Mutating an antibody against a Lactiplantibacillus bacteriocin immunity protein

The target is a bacteriocin immunity protein from Lactiplantibacillus: MFLKSKRPAILNQVGDLVQNSTISPAERQLLLAAQKGLASGHYDEQVAQQLKRQLSVLAMNRHLTPAMTSFFIELSRQYLGYGQRGMVSLW

The starting antibody Fv, numbered sequentially along each chain: VH: QVQLPESGPRLVKPSETLSLTCSVSGESITSEVNYWTWIRQHPGKGLEWIGNIYHSGTTQYSPSLKTRLTISIDTSKNQFYLRLNSATAADTAVYYCARKTLTLDSSGRAAYIIDVWGQGTTVTVSS VL: DIVMTQSPLSLPVTPGEPASISCRSSQSVGDSGGYSYLDWYLQKPGQSPQLLIYLVSNRASGVPDRFSGSGSGTYFTLKISRVEAEDVGVYYCMQDYQQLETFGQGTKVEIK

Predicted complex (target, then binder):
């Protein structure tokens, strides 16, 4: 059903999360880099993929805060990390 | 619905390699919030964790099995695999693959849980 | 290696009565923030295991509220307020501290 969205709605939340007082300095730095990438016109898919990779390391080490855990889960749901150009798998 | 059928030979001779496949359906094996898990259950005994693999190939292994153990993943086939070298009778068990996924508790704390399990396959190591 | 020890190993029950299972770890399964990485699983006869409780006290989706978990440090308890016939099976605690998982030996709950 959902082969649309050039920018998943979740990426629109990066700016708000950067200002969230409950996230860690490490999390904030990742969000700032993503925000800069989005503002610089980098492809949303590339920014999302990099952010997911970085957040997965924090998740594995149990270093994600609640707000960022919620964000990571939804980012991963809205962006499947499959390297296929332009083809969204719906399975 | 996510399903995780296990497959592979049910009889393995001692000293040979025990090899199993888990075929993931209903979800991409590349989801960043999931680890893919092997767990076994010895006859008349309890559950024993074997190891996890992430879609990148990163693994976590049980220390007791680590020297004989390889878990691998093929994202193009949506499958992950168990190889246990130098099998002995002590490796006779029901083998499960499972999904370890990220969730939140009621207070917002992050947790990994094993929420989907395969049906299990019995492997016997015997002459 | 963190060893998880359950008690009792066999628990015959009468339907309608409460049941309690304890789980003790050989060392803390929590971080300094008071979190304990302790889950409970149920394996009903002929089935694969299923998650009941995670992070000590959180019921998984679809788990009835007659199941509750508690504990901290090295001692944890699963309680069933009123056992039903469908609750028979083997209950396992599991720790996931530092990404090295270990299960308890299991508690078989059966109707006496």
């Amino acid at each position: 059903m959902f082969l649309k969205s050039k920018r998943p709605a979740i990426l629109n939340q990066v700016g708000d999360l950067v200002q969230n007082s409950t996230i860690s300095p490490a999390e904030r730095q990742l969000l700032l880099a993503a925000q800069k990438g989005l503002a610089s016109g980098h492809y949303d898919e590339q920014v999302a993929q990099q952010l997911k990779r970085q957040l997965s390391v924090l998740a594995m080490n149990r270093h994600l805060t609640p707000a960022m855990t919620s964000f990571f889960i939804e980012l991963s749901r809205q962006y499947l990390g499959y390297g296929q150009r332009g083809m969204v798998s719906l399975w | 619905q996510v399903q995780l059928p296990e497959s592979g030979p049910r009889l393995v001779k001692p000293s040979e390699t025990l090899s199993l496949t888990c075929s993931v359906s209903g979800e991409s094996i590349t989801s960043e919030v999931n680890y893919w898990t092997w767990i076994r259950q010895h006859p008349g005994k309890g559950l024993e964790w074997i190891g996890n693999i992430y879609h990148s190939g990163t693994t976590q292994y049980s220390p007791s099995l680590k020297t004989r153990l390889t878990i691998s993943i093929d994202t193009s086939k949506n499958q992950f695999y168990l190889r246990l070298n130098s099998a002995t009778a002590a490796d006779t068990a029901v083998y499960y693959c499972a999904r370890k996924t990220l969730t939140l508790d009621s207070s917002g704390r992050a947790a990994y849980i094993i929420d989907v399990w395969g049906q299990g396959t019995t492997v016997t190591v015997s002459s | 290696d963190i060893v998880m020890t359950q008690s009792p190993l066999s628990l015959p029950v009468t339907p309608g009565e409460p049941a309690s299972i304890s789980c003790r770890s050989s060392q803390s399964v929590g971080d300094s923030g008071g979190y304990s990485y302790l889950d409970w699983y149920l394996q009903k006869p002929g089935q694969s295991p299923q998650l009941l409780i995670y992070l000590v006290s959180n019921r998984a989706s679809g788990v009835p509220d007659r199941f509750s978990g508690s504990g901290s440090g090295t001692y944890f308890t699963l309680k069933i307020s009123r056992v039903e016939a469908e609750d028979v099976g083997v209950y396992y605690c599991m720790q996931d501290y530092q990404q090295l998982e270990t299960f308890g030996q299991g508690t078989k709950v059966e109707i006496k």

All structures and binding outcomes here are computed predictions, not measurements.

Should I expect heavy G108→Y to boost binding? No, expect essentially no change. This CDR-H3 glycine only grazes target P66, whereas tyrosine rests against it. Aromatic rings often pair well with proline, but the extra contact seems to add little here. The starting design remains the current lead.

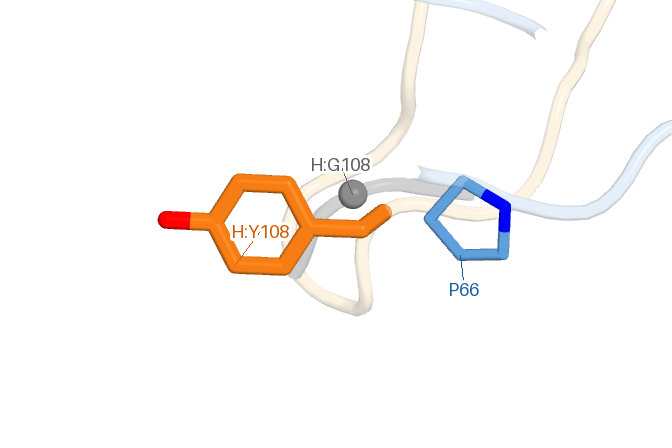
Heavy G108→Y beside target P66, with the old side chain gray, the new one orange and target residues blue. These views use one predicted model apiece and draw its polar contacts as dashes; a bond that most other predictions lack is treated as absent in the text.

Could you say whether heavy E32→L is favourable for binding? No, it is predicted to be very unfavourable. The CDR-H1 glutamate lies against target K52 and F72 and forms a salt bridge with K52. Leucine cannot pair with that charge, a plausible cause, but the mutant's pose is too uncertain to read its contacts. E32 stays.

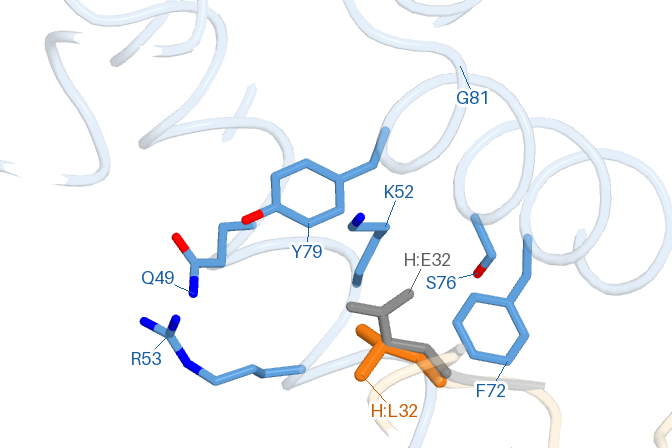
Heavy E32→L among target residues including K52, R53 and F72.

How does binding shift, if at all, with heavy Y112→I? It is predicted to hold steady. The CDR-H3 tyrosine sits against target A59, while the smaller isoleucine just brushes A59 and R62. The pose moves and heavy Y54 gains a hydrogen bond to target S56, which may offset the looser fit. The mutation is not kept.

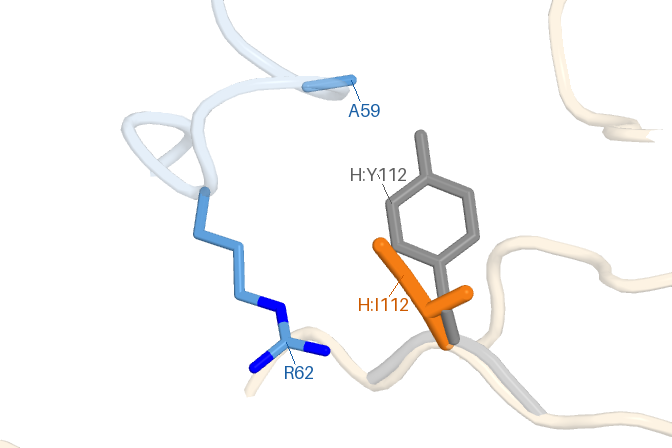
Heavy Y112→I near target A59 and R62, with the old binder overlaid on the new pose.

Should I expect heavy Y54→H / light E101→I to boost binding? Yes, a large boost is predicted. In CDR-H2, heavy 54 trades a faint contact with target S56 for an equally faint one with R53. Light 101, in CDR-L3, has no regular target contact either way.

The gains appear in CDR-H1: heavy T30 settles against target G81 with a backbone-to-backbone hydrogen bond, and heavy E32 now meets target S56. A smaller ring at heavy 54 may let that loop sit closer, but neither mutation is tested alone. Both enter the new current lead.

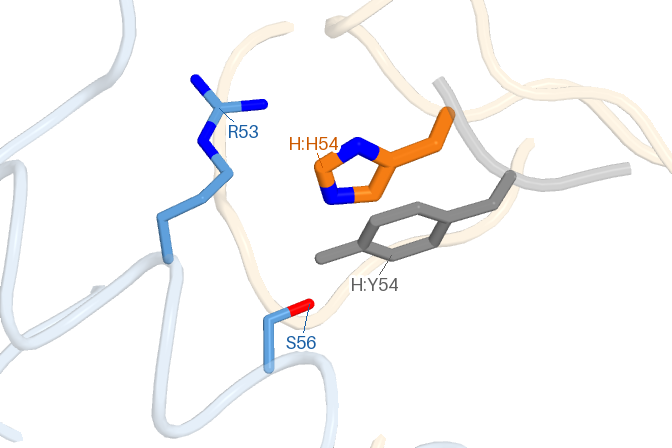
Heavy Y54→H near target R53 and S56.

Is heavy T30→I / heavy G108→Y a favourable change? No, predicted binding falls sharply. T30 nestles against target G81 and hydrogen-bonds to its backbone, whereas isoleucine, with no hydroxyl, loses hold of the target. Heavy E32 also loses its K52 salt bridge and S56 contact, and heavy S28 leaves target L80. Heavy 108 skims target P66 as either residue. Since G108→Y was neutral alone in the starting design, T30→I is the likelier cause. Neither is kept.

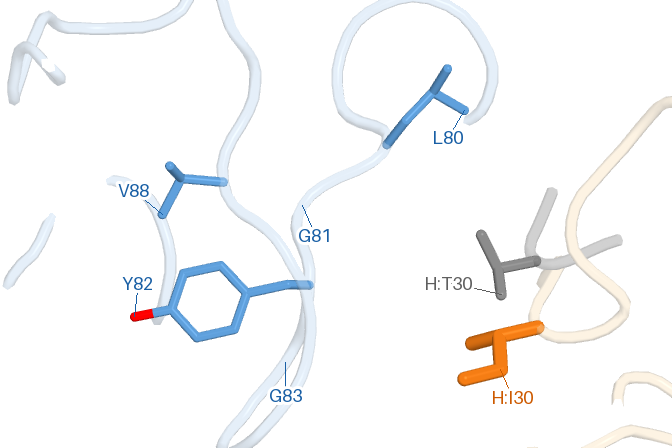
Heavy T30→I beside target L80, G81, Y82 and G83.

Can you tell me how binding shifts with light L100→S? In the prediction, it doesn't shift. Neither leucine nor the small, polar serine makes lasting contact with the target from this CDR-L3 position, so the interface probably has little to lose or gain. The current lead stands.

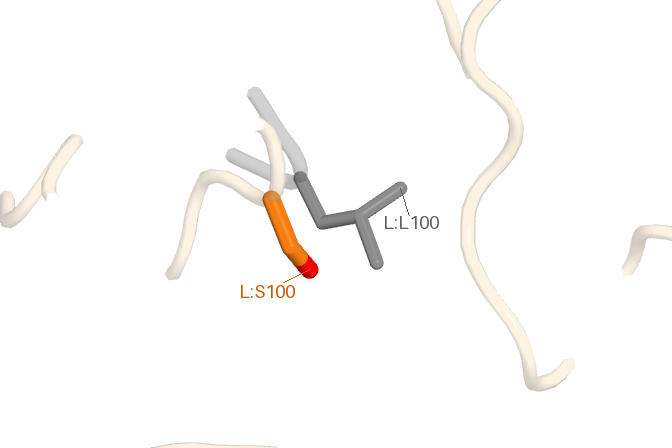
Light L100→S, with no target residue close enough to draw.

Should I expect a boost from heavy S56→L? No, expect about the same binding. The CDR-H2 serine is at the edge of target R53, and leucine reaches far enough to lie against it. Arginine's carbon stem can accommodate a hydrophobic neighbour, but this brings no evident benefit, and serine stays.

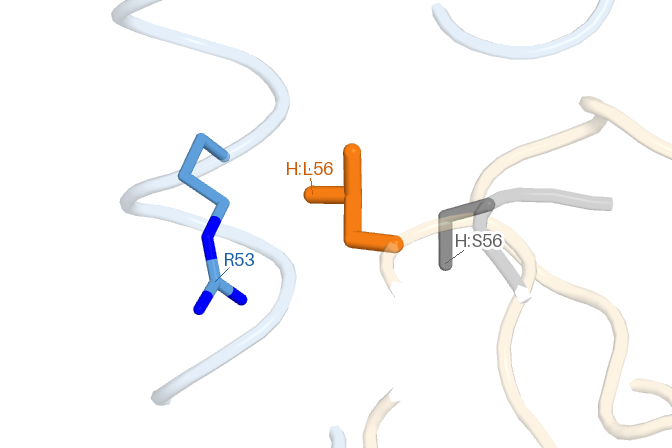
Heavy S56→L beside target R53.

Would heavy S56→T be favourable for binding? Yes, it is predicted to be favourable. Serine's slight touch on target R53 gives way to no consistent contact at all, so the contacts don't explain the gain. Threonine keeps the hydroxyl that leucine lacks and adds a branch that might steady the loop. It joins the current lead.

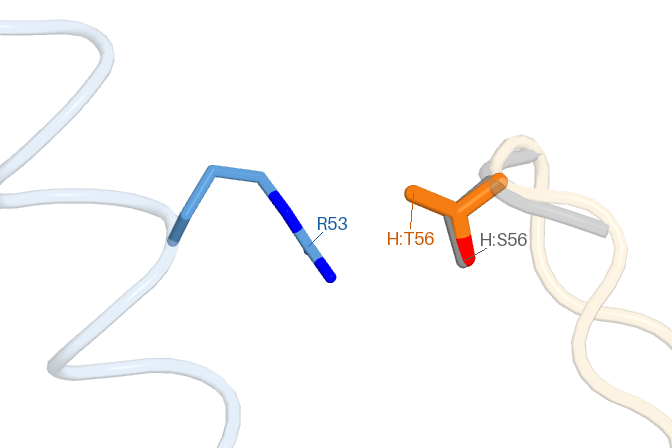
Heavy S56→T near target R53, with the old binder overlaid on the new pose.

Which way does binding shift, if at all, with heavy E27→I / heavy T30→K? It shifts far downward in the prediction. Position 27, also in CDR-H1, stays clear of the target as either residue. Lysine at 30 still leans on target G81, but threonine's hydrogen bonds to that backbone are gone. This suggests that mere contact cannot replace a short, well-placed polar group, though E27→I may contribute too. Both are dropped.

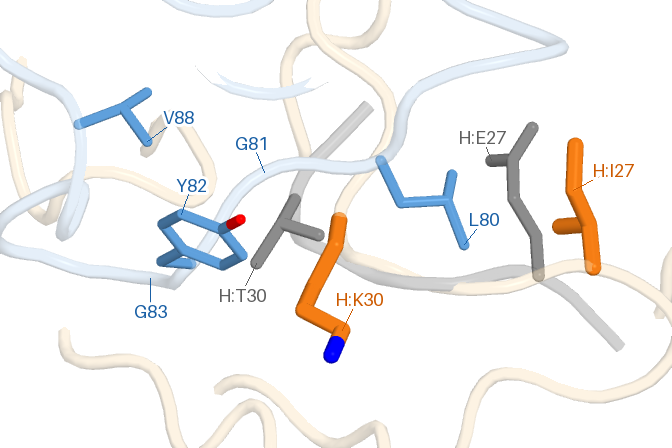
Heavy E27→I / heavy T30→K, with target L80, G81, Y82 and G83.

Should I expect heavy G26→S / heavy Y112→S to boost binding? No, expect a steep decline. Heavy 26, in CDR-H1, engages the target neither before nor after. Serine at 112 gives up tyrosine's contact with target A59 and only grazes H63.

The pose moves: heavy T58 and Q60 meet target M60, and light Q99 meets target N61, but heavy T30 loses its hydrogen bonds to G81 and heavy S28 leaves L80. Either lost bulk at 112 or lost glycine flexibility at 26 could be responsible. The current lead is unchanged.

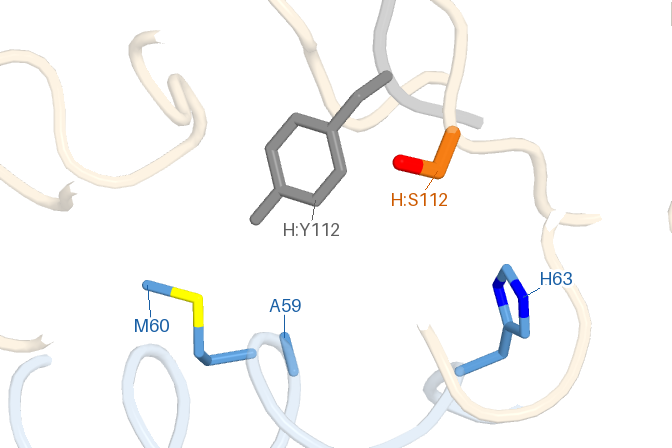
Heavy Y112→S near target A59, M60 and H63.

Could you say whether heavy E32→S is favourable? No, it is modelled as unfavourable. Glutamate touches target K52, S56 and F72, with a salt bridge to K52 and a hydrogen bond to S56. Short, uncharged serine retains only the F72 contact. Together with the leucine result, this suggests the site needs both reach and negative charge, and E32 is retained.

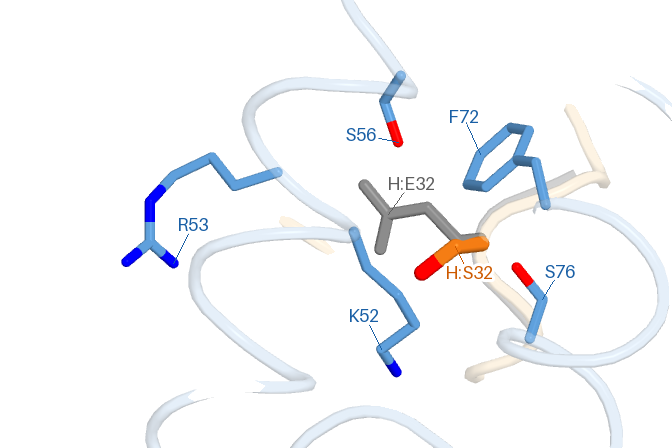
Heavy E32→S among target K52, R53, S56, F72 and S76.

How does binding shift, if at all, with light D96→S? Predicted binding shifts downward. This CDR-L3 aspartate holds target R62 through a backbone hydrogen bond and a salt bridge. Serine preserves the hydrogen bond but loses the salt bridge, which points to the charge pairing as useful in its own right. D96 stays.

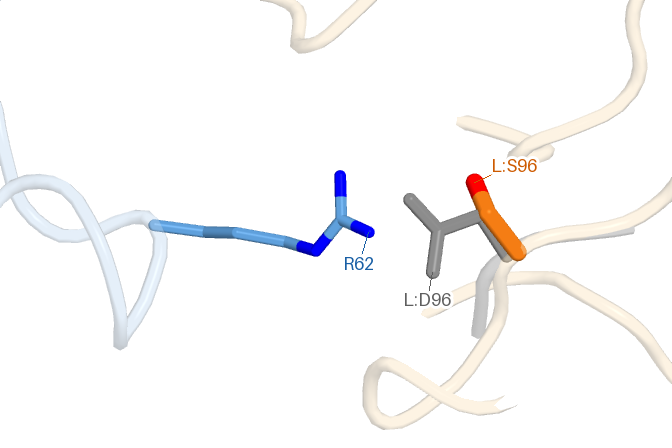
Light D96→S beside target R62.

Should I expect heavy H54→D to strengthen binding? No, expect a decline. In the current lead, histidine lightly touches target S56, while aspartate finds no stable partner, even with target R53 nearby. So small a lost contact hardly explains the result, though an unpaired charge near the interface may be costly. Histidine is kept.

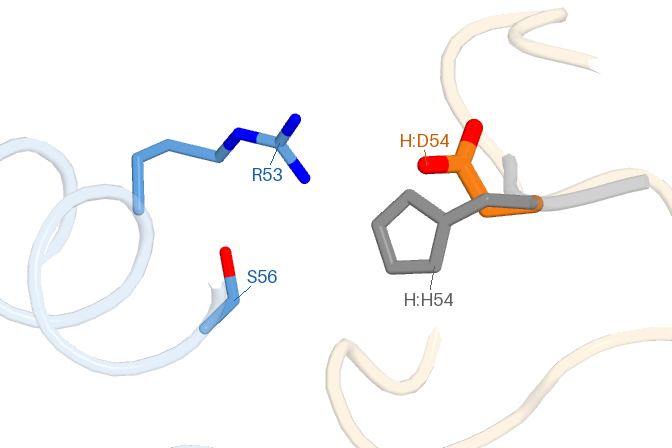
Heavy H54→D near target R53 and S56.

Is heavy S31→N favourable for binding the target? Yes, the prediction is favourable. Serine at this CDR-H1 position scarcely reaches target S76 and L80, while asparagine fits against both. Its longer, still polar side chain probably fills a gap where the target's helix gives way to a loop. N31 becomes part of the current lead.

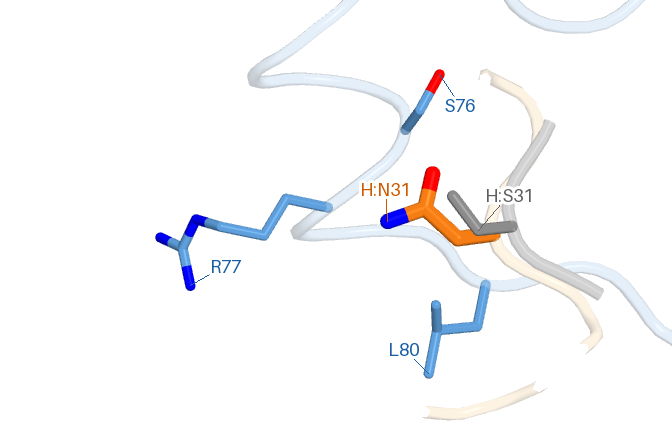
Heavy S31→N beside target S76, R77 and L80.

Does binding shift with heavy H55→Y / heavy G57→R? No real shift is predicted. In CDR-H2, histidine 55 brushes target R53 and G81, whereas tyrosine sits more fully against G81. Position 57 has no persistent target contact as glycine or arginine. Heavy Y35 picks up contact with target M60, but the added packing brings no net gain, and neither mutation is adopted.

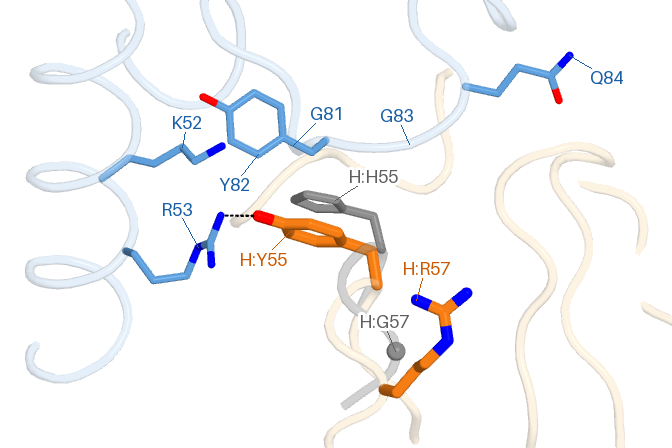
Heavy H55→Y / heavy G57→R, with target residues including R53 and G81.

Should I expect light G33→N to boost binding? No, expect no change. This CDR-L1 position makes no dependable contact with the target as glycine, and asparagine's amide finds no partner there either. The current lead keeps glycine.

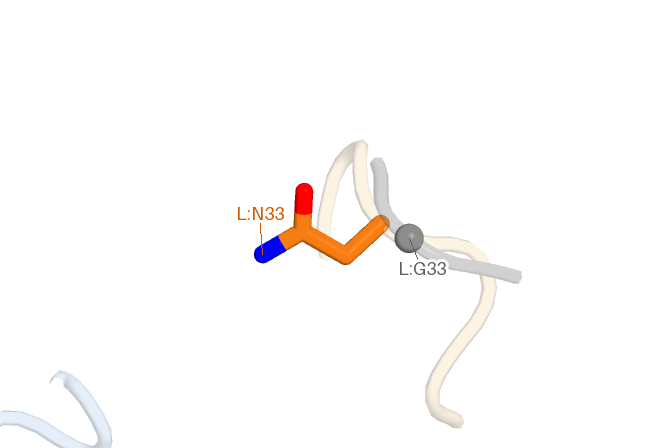
Light G33→N, with no target residue near enough to show.

Would you call heavy Y112→E a favourable change? It is predicted to be neutral. Glutamate exchanges tyrosine's contact with target A59 for a salt bridge to R62. However, heavy K100 now lies near R62, positive against positive, while heavy L104 loses contact with target S70 and light Q99 no longer nestles against M60. These costs may cancel the new bridge, and tyrosine stays.

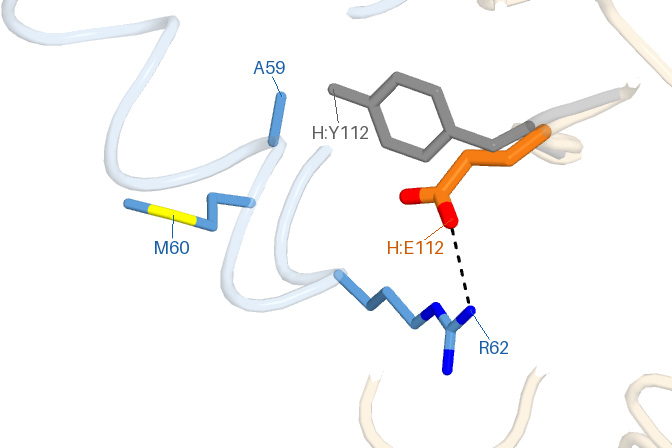
Heavy Y112→E near target A59, M60 and R62.

How does binding shift, if at all, with heavy G108→V? It is expected to stay about level. Valine, like glycine, only skims target P66. Heavy A110 gains a backbone-to-backbone hydrogen bond with target L64, and heavy L104 exchanges target T69 for I73. Meanwhile heavy N31 loses target L80, and heavy K100 approaches the like-charged R62. The changes appear to balance, and valine is not kept.

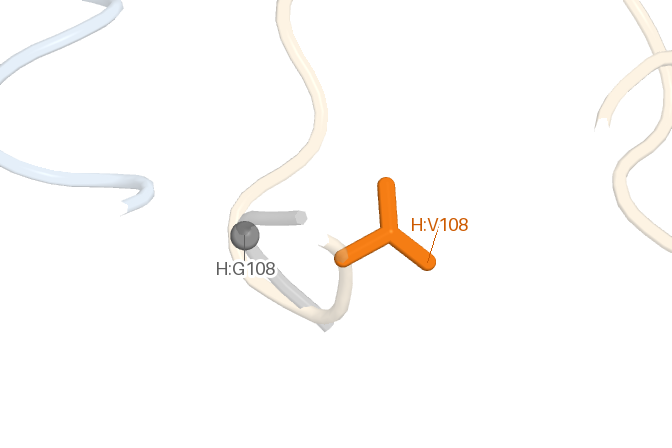
Heavy G108→V, with the old binder overlaid on the new pose and no target residue close enough to draw.

Which candidate is best overall? It is the one carrying heavy S31→N / heavy Y54→H / heavy S56→T / light E101→I. It has a confidently modelled interface and is predicted to bind far better than the starting design.

Its sequence is: VH: QVQLPESGPRLVKPSETLSLTCSVSGESITNEVNYWTWIRQHPGKGLEWIGNIHHTGTTQYSPSLKTRLTISIDTSKNQFYLRLNSATAADTAVYYCARKTLTLDSSGRAAYIIDVWGQGTTVTVSS VL: DIVMTQSPLSLPVTPGEPASISCRSSQSVGDSGGYSYLDWYLQKPGQSPQLLIYLVSNRASGVPDRFSGSGSGTYFTLKISRVEAEDVGVYYCMQDYQQLITFGQGTKVEIK

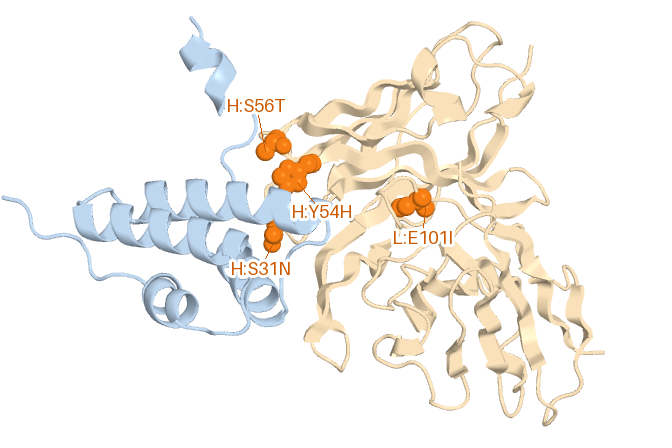
The whole final complex, with the target pale blue, the binder pale orange and side chains that differ from the start as orange spheres.

What does this target want from a binder? The predictions favor acidic side chains facing its positive charges. In the final model, heavy E32 forms salt bridges with target K52 and R53 and a hydrogen bond to S56, while light D96 pairs with target R62. They also favor small polar residues around target S76, L80 and G81: heavy T30 bonds to the G81 backbone, N31 fits against S76 and L80, and S28 adjoins L80. In CDR-H2, the preferred residues are histidine at heavy 54 and threonine at heavy 56, which rests against target R53 in the final model.

Hydrophobic heavy V33, L102, L104 and A110 cover the helical patch of target T69, S70, F72 and I73. Light Y37 flanks target R62, and light Q99 hydrogen-bonds to the backbone of target M60. These binder positions were never mutated, so their value is inferred from structure alone. Heavy Y112 sits against target A59, but isoleucine or glutamate does about as well.

The predictions argue against removing the charge from heavy E32 or light D96, placing aspartate at heavy 54, or making changes that break heavy T30's hydrogen bonds. Extra bulk at heavy 108 and swaps at light 33 or 100 offer no predicted gain.